# Reshaping a nanobody interface against a CARDB domain-containing protein

The target was a CARDB domain-containing protein from Paenibacillus, possibly a single domain of it. Its site lay mostly on β-strands, where hydrophobic side chains mixed with polar and charged ones.

Target sequence: MSIFRLDAVEYGRIDARYIQSVDLTITNTGGEAFDVLIHGYYPHGVYYVGLVHAAAGATVTVPDITNQNLTFSLLLVTNINYTYSTQITVHAKNQGQLVAVFSNSDFYAIE

Starting nanobody: QVQLQESGGGLVQAGGSLRLSCAASGYTYSIFFMGWYRQAPGKEREFVAAIDRGSTTMYADSVKGRFTISRDNAKNTVYLQMNSLKPEDTAVYYCAAFRVEPEGLYEYWGQGTQVTVSS

A model of the two together, with the target as the first chain:
Amino acid sequence: MSIFRLDAVEYGRIDARYIQSVDLTITNTGGEAFDVLIHGYYPHGVYYVGLVHAAAGATVTVPDITNQNLTFSLLLVTNINYTYSTQITVHAKNQGQLVAVFSNSDFYAIE
Amino acid sequence: QVQLQESGGGLVQAGGSLRLSCAASGYTYSIFFMGWYRQAPGKEREFVAAIDRGSTTMYADSVKGRFTISRDNAKNTVYLQMNSLKPEDTAVYYCAAFRVEPEGLYEYWGQGTQVTVSS
């Protein structure tokens, strides 16, 4: 499986104080379908669990994962052994306004 | 620390079934995922199946519909029921556990159990 992790901390490079919720978009740019298990977690507990299927060439969006302006992590786990076909976009919102967009370069990834 | 002990491997004919077990001990309360990987001779280790703390499951496409992962929380044990086995399922099967901490991902591996599927 492959793993992607995005971390947001108060006063960090990704500053959690300005992130109330996120829209998570996954695009499968490859020829093999895969699943993504999604966890949102605080330092001491999981606050979101989701499972999505990305067919070859498909885009899947999970809207309004609420982070409540607290330190959080997003953990994405796939059932494939590589990272190159998994395109991730995160739209960070605060008070209904888009405040940042994150992509694969903002995630720590492990094959 | 987490220690993993696999059991249940063996020789089976194509179309047959096996059930693998993985007993976890040590600091198990913080394990985020447990799962199974396999490695055939001359190939890289590949993902087979995983189960999270909430019993959500994930499978490699090559085993969907044939393999089922489950857990027994009272025994800290994860099972892999393998049905409709094929010669290409022949591999060493490894149990793995993953802890997610603020500072990183920690991986723990069992010693492996051999599964051989004869045609």
């Amino acid at each position: 499986m492959s793993i992607f992790r995005l971390d947001a901390v108060e006063y960090g490079r990704i500053d959690a104080r300005y992130i109330q919720s996120v829209d998570l978009t996954i695009t499968n740019t490859g020829g093999e379908a895969f699943d993504v298990l999604i966890h949102g977690y605080y330092p001491h507990g999981v606050y979101y669990v989701g499972l999505v299927h990305a067919a070859a060439g498909a885009t899947v969006t999970v809207p309004d994962i609420t982070n409540q302006n607290l330190t959080f992590s997003l953990l994405l786990v796939t059932n494939i052994n590589y990272t190159y076909s998994t395109q991730i976009t995160v739209h960070a919102k605060n008070q209904g306004q888009l405040v940042a967009v994150f992509s694969n370069s903002d995630f720590y990834a492990i094959e | 620390q987490v220690q993993l002990q696999e059991s249940g491997g063996g020789l089976v004919q194509a179309g047959g079934s096996l059930r693998l077990s993985c007993a976890a001990s040590g600091y198990t309360y913080s394990i985020f995922f447990m799962g199974w990987y396999r490695q055939a001779p001359g190939k890289e280790r590949e993902f087979v199946a995983a189960i999270d703390r909430g019993s959500t499951t994930m499978y490699a496409d090559s085993v969907k519909g044939r393999f089922t992962i489950s857990r027994d929380n009272a025994k800290n044990t994860v099972y892999l029921q393998m049905n409709s086995l094929k010669p290409e399922d022949t591999a060493v099967y490894y149990c793995a556990a993953f802890r997610v901490e603020p500072e990183g991902l920690y991986e723990y591996w069992g010693q492996g159990t051999q599964v051989t599927v004869s045609s």

Residues are numbered sequentially along each chain, without an antibody numbering scheme. All structures and binding changes were computed, and none was checked by experiment.

## The central strands

The first mutant combined F32→K and F33→Y in CDR1. F32 had rested on target H39, Y41, V46 and L75, and F33 on target L37 and V77. This binder was predicted to bind less avidly than the start, which remained the running best. It could not be placed reliably, perhaps because these largely hydrophobic patches disfavored added polarity.

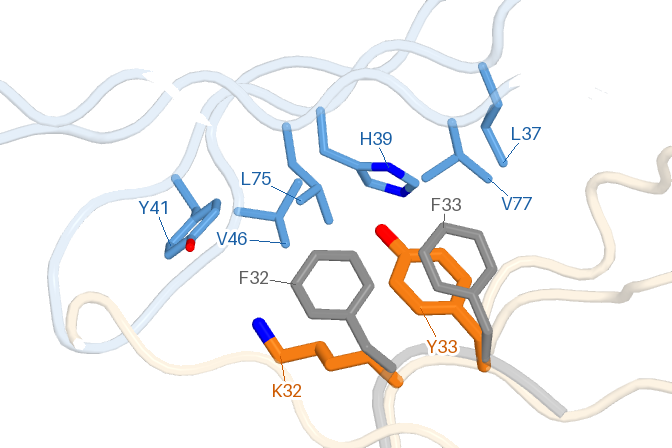
F32→K and F33→Y overlaid on the earlier pose near target L37, H39 and Y41, with old side chains gray, new ones orange and target residues blue. Each close-up shows one of several predicted models, with close polar atoms joined by dashes; the text counts only contacts that most of the models share.

Next came M58→L in CDR2 with Y106→D in CDR3. M58 had spanned target D35, V36, L37, V77, T78 and N79, while Y106 had no steady contact. In the model, the pair greatly enhanced binding and became the running best. L58 kept all but V36 and L37, and D106 made no lasting contact, suggesting that leucine fitted better.

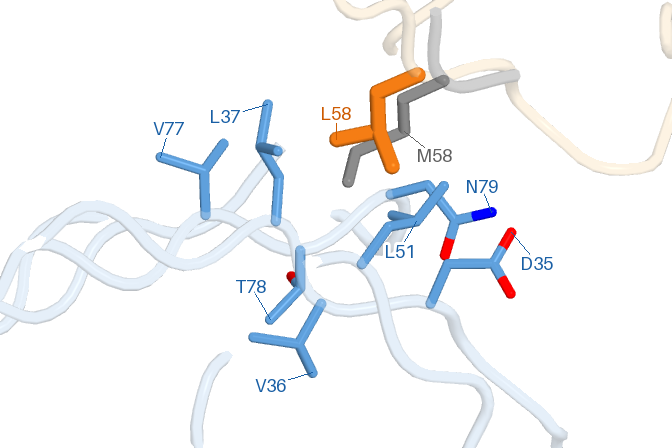
M58→L beside target D35, V77, T78 and N79.

L58→M then restored methionine against target V77 to N79, while P102→R replaced a CDR3 proline whose backbone hydrogen-bonded to target R5. Relative to the running best, the predicted interaction was much weaker. M58 regained its broad footprint, R102 grazed target D7, and binder Y37 met target M1. Either substitution could have been responsible.

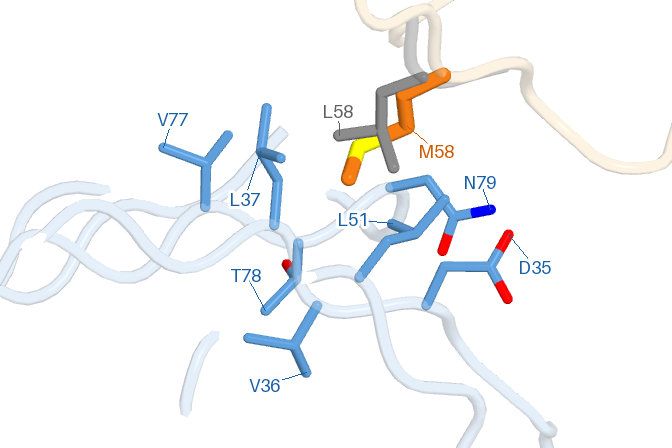
L58→M beside target V36, L37 and V77.

F32→W enlarged the ring lying on target H39, Y41, V46 and L75, and D52→N altered a CDR2 residue that lay against H39 and hydrogen-bonded to it. This mutant was expected to bind far less avidly than the running best. Both new residues hydrogen-bonded to H39, but W32 lost Y41 and L75. The pairing obscured tryptophan's own effect.

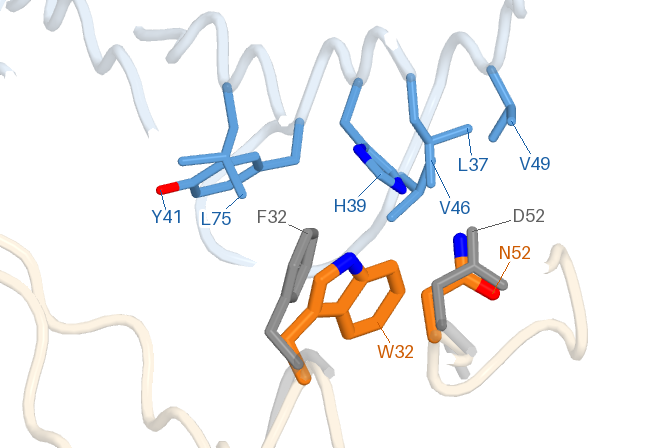
F32→W and D52→N around target H39, Y41 and V46.

F32→L alone removed the ring from that same patch. As modeled, it left binding about unaffected. L32 only brushed target H39, V46 and L75, so a smaller nonpolar residue apparently sufficed.

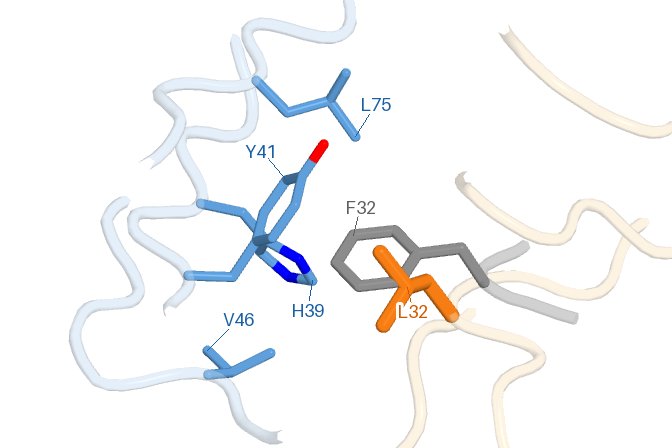
F32→L facing target H39, Y41, V46 and L75.

## Around target R5 and H39

G104→Q changed a CDR3 glycine whose backbone hydrogen-bonded to target R5. The computed interaction was neither clearly stronger nor weaker, and the running best stood. Q104 lost that bond and skimmed target R5 and Y108, suggesting that the bond mattered little.

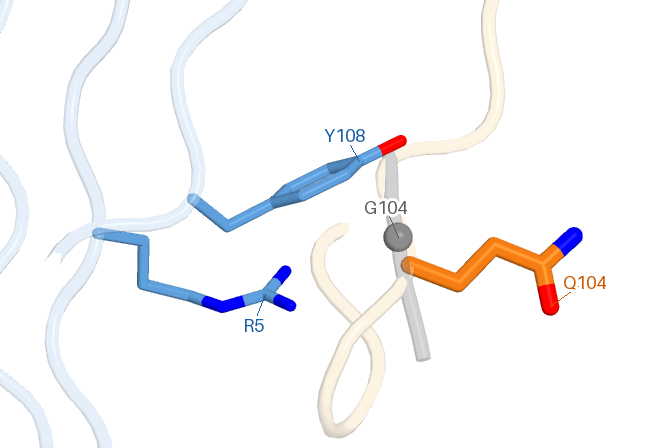
G104→Q near target R5 and Y108.

D52→T replaced the aspartate bonded to target H39. The resulting binder was predicted to bind far less avidly than the running best. T52 still touched H39, and binder F33 reached target I3, but neither seemed to make up for losing the carboxylate and its hydrogen bond.

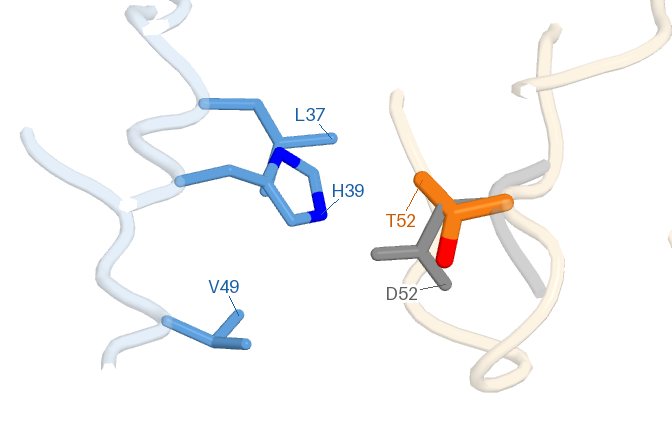
D52→T beside target L37, H39 and V49.

In CDR3, F98→I changed a residue lying on target M1, and P102→D the proline whose backbone bonded to target R5. Together they appeared to enhance binding in the model, and both were carried forward. I98 stayed on M1, while D102 had only a glancing contact with R5. A better fit at M1 or attraction between aspartate and arginine could have contributed.

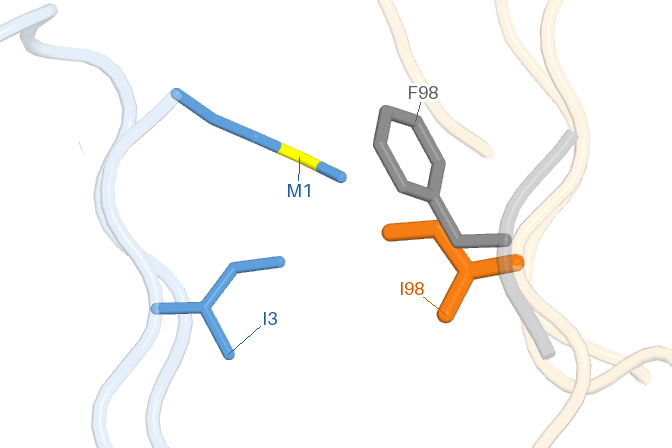
F98→I near target M1 and I3.

## The surface around target L37 and V77

T56→W and L58→H put rings into CDR2, where T56 had touched target L37, and L58 target V77, T78 and N79. Relative to the running best, they made the predicted interaction much weaker. No dependable pose emerged, so crowding was only a possible explanation.

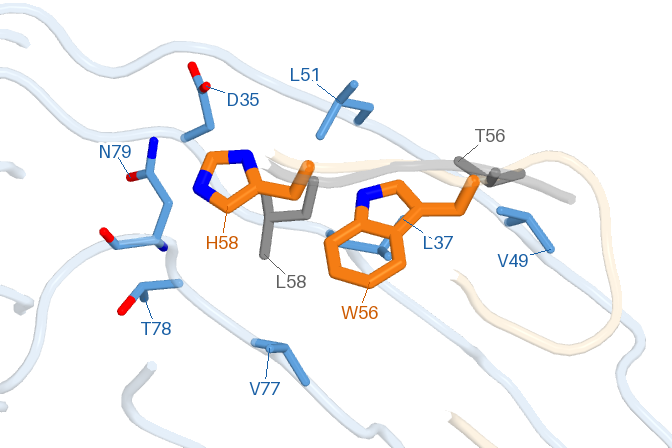
T56→W and L58→H overlaid on the earlier pose near target L37, V49 and V77.

L58→E and I98→R placed charges where leucine had met target V77 to N79 and isoleucine had met target M1. This mutant was expected to bind far less avidly than the running best. Its placement was uncertain, but stripping water from charged groups at these contacts was plausibly costly.

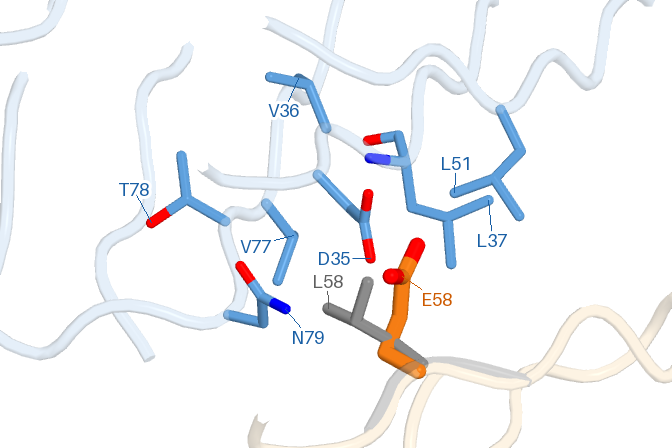
L58→E overlaid on the earlier pose near target D35, V77 and N79.

F32→Y added a hydroxyl to the ring on target H39, Y41, V46 and L75, while F33→T removed the ring covering target L37, H39 and V77. The modeled pair severely impaired binding. Without a trustworthy pose, disrupted CDR1 packing remained an inference.

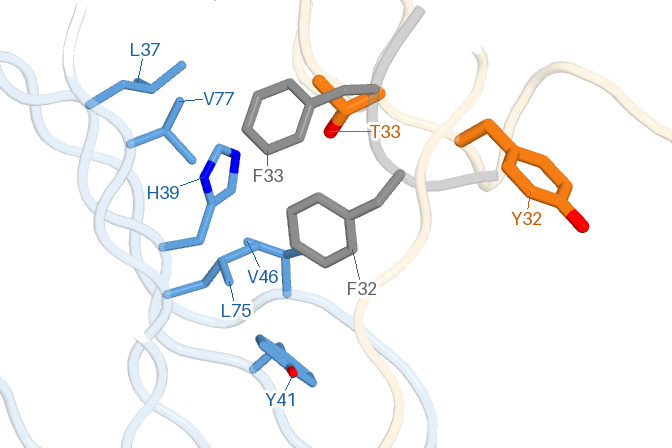
F32→Y and F33→T overlaid on the earlier pose near target L37, H39 and V77.

## Target H39 and Y41

D52→N, now alone, exchanged the acid bonded to target H39 for an amide. The computed interaction was much weaker than that of the running best. N52 kept a hydrogen bond but no longer nestled against the histidine. Together with the threonine mutant, this suggested that aspartate's charge mattered beyond hydrogen bonding alone.

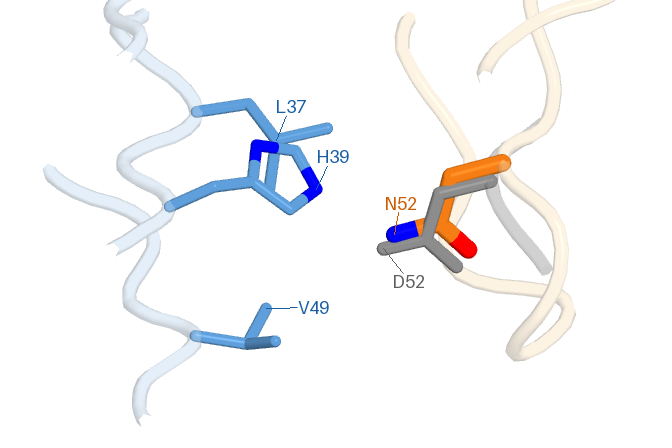
D52→N beside target L37, H39 and V49.

T57→V altered a CDR2 residue that grazed target L51, and V100→E a CDR3 residue resting on target Y41. This binder was predicted to bind far less avidly than the running best. Neither new residue held a steady contact, and binder F32 lost target H39 and V46. The charge may have unsettled the hydrophobic cluster around Y41, although its effect was not isolated.

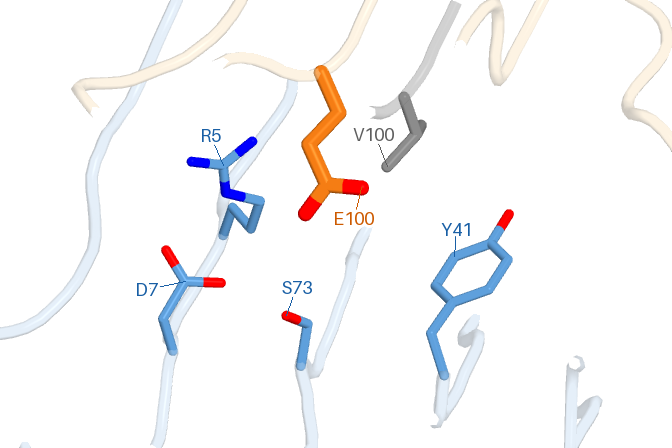
V100→E near target R5, D7 and Y41.

F32→Y was then made by itself, on the ring contacting target H39, Y41, V46 and L75. In the model it greatly impaired binding. Y32 retained only V46. Since leucine had been tolerated, the patch probably objected to the hydroxyl's polarity or extra length.

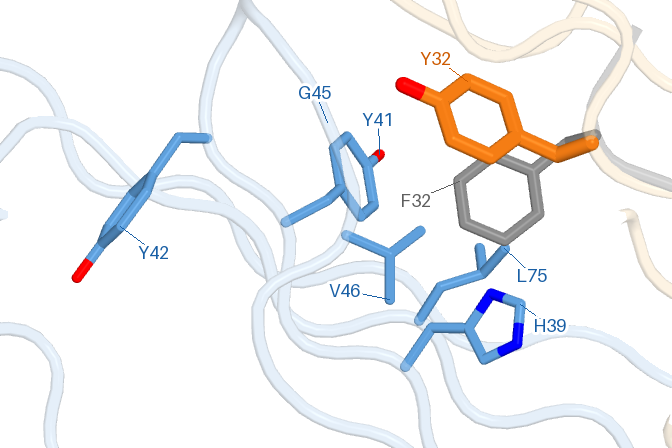
F32→Y facing target H39, Y41, V46 and L75.

## The CDR2 and CDR3 contacts

L58→Y replaced the leucine on target V77, T78 and N79, and D102→G the aspartate brushing target R5. Relative to the running best, the predicted interaction was much weaker. The pose shifted, with Y58 reaching target L37 and V49 and hydrogen-bonding to H39, while G102 still skimmed R5. Binder F33 lost target H39, and binder Y37 and F47 lost target M1. New framework contacts with target N79 apparently did not compensate.

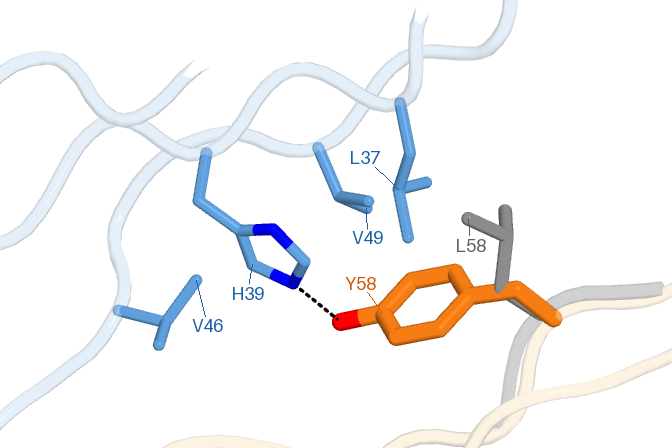
L58→Y near target L37, H39 and V49, with the old binder overlaid on the new pose.

L58→M alone changed the same leucine on target V77 to N79. The mutant was expected to bind far less avidly than the running best. M58 added target D35, V36 and L37, so wider contact did not mean better predicted binding. This comparison isolated leucine's advantage, which probably came from its branched shape and lower flexibility.

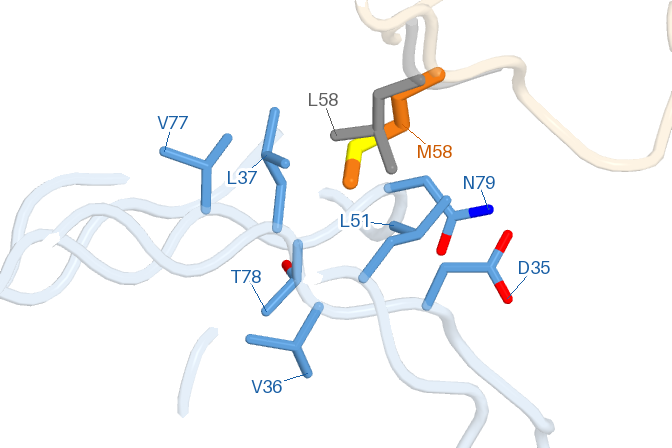
L58→M among target D35, V36, L37 and V77.

L58→N put an amide at that leucine's contact with target V77 to N79, while D102→S removed the charge near target R5. As modeled, they sharply impaired binding. No reliable pose was found. Asparagine is close to leucine in size, so its polarity was a plausible cause, though serine could have contributed.

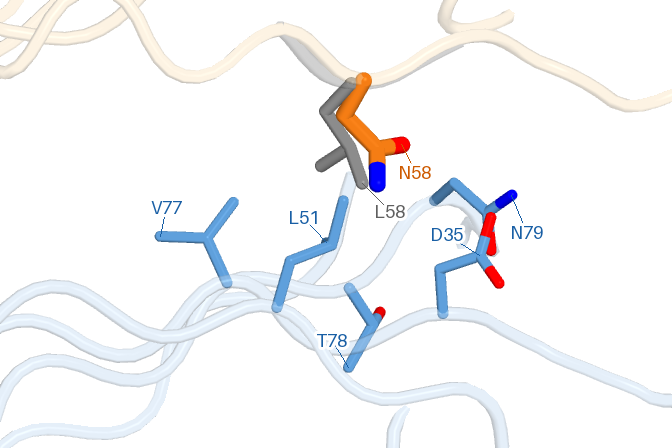
L58→N overlaid on the earlier pose near target V77, T78 and N79.

L105→I moved the branch point of a CDR3 side chain lying on target R5, L75 and I110. It made the predicted interaction stronger than that of the running best and was kept. I105 exchanged L75 for target I3, binder L58 gained target L37, and binder G104 lost its backbone bond to R5. Isoleucine's shape seemingly suited this surface better.

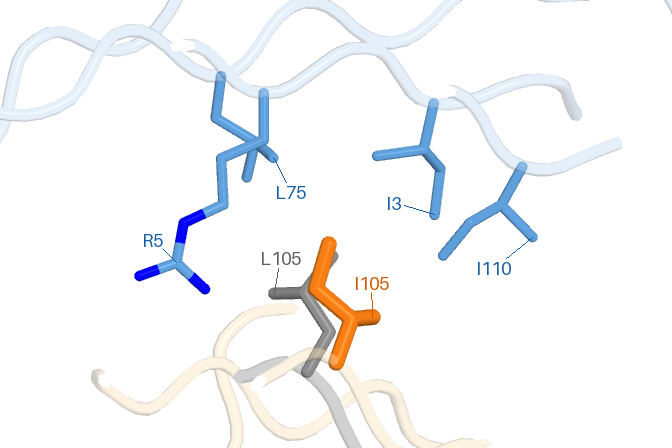
L105→I beside target I3, R5, L75 and I110.

## The whole interface

The best design carried M58→L, F98→I, P102→D, L105→I and Y106→D. It had a confidently modeled interface and was predicted to bind far more strongly than the start.

Final sequence: QVQLQESGGGLVQAGGSLRLSCAASGYTYSIFFMGWYRQAPGKEREFVAAIDRGSTTLYADSVKGRFTISRDNAKNTVYLQMNSLKPEDTAVYYCAAIRVEDEGIDEYWGQGTQVTVSS

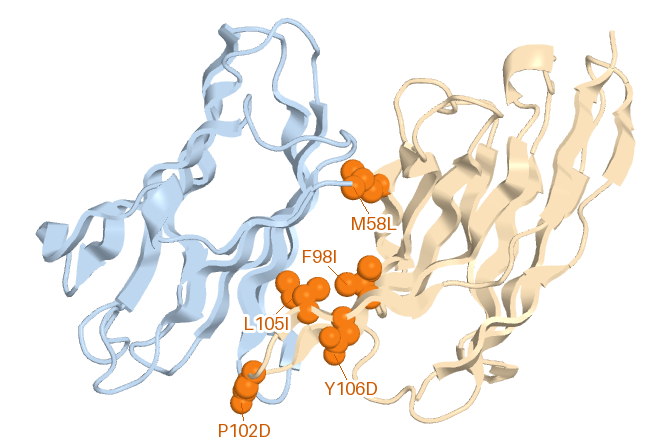
The final complex, with the target pale blue, the binder pale orange and side chains that differ from the start as orange spheres.

The predictions favored well-shaped hydrophobic side chains around a specific polar contact. The clearest preferences were for binder D52 against target H39, leucine at 58 against target L37 and V77 to N79, and isoleucine at 105 against target I3, R5 and I110. At binder position 32, phenylalanine and leucine served about equally.

The favored design also held F33 on target L37 and V77, I98 on target M1 and V100 on target Y41, though these positions were only changed in pairs. Its backbone hydrogen bonds to target R5, N79 and N81 came from residues that were never varied, as did the salt bridge from binder K64 to target D35.

The predictions argued against neutralizing D52, placing tyrosine at 32 or using methionine at 58. Less directly, they disfavored aromatic or polar residues at 58 and charges at hydrophobic contacts.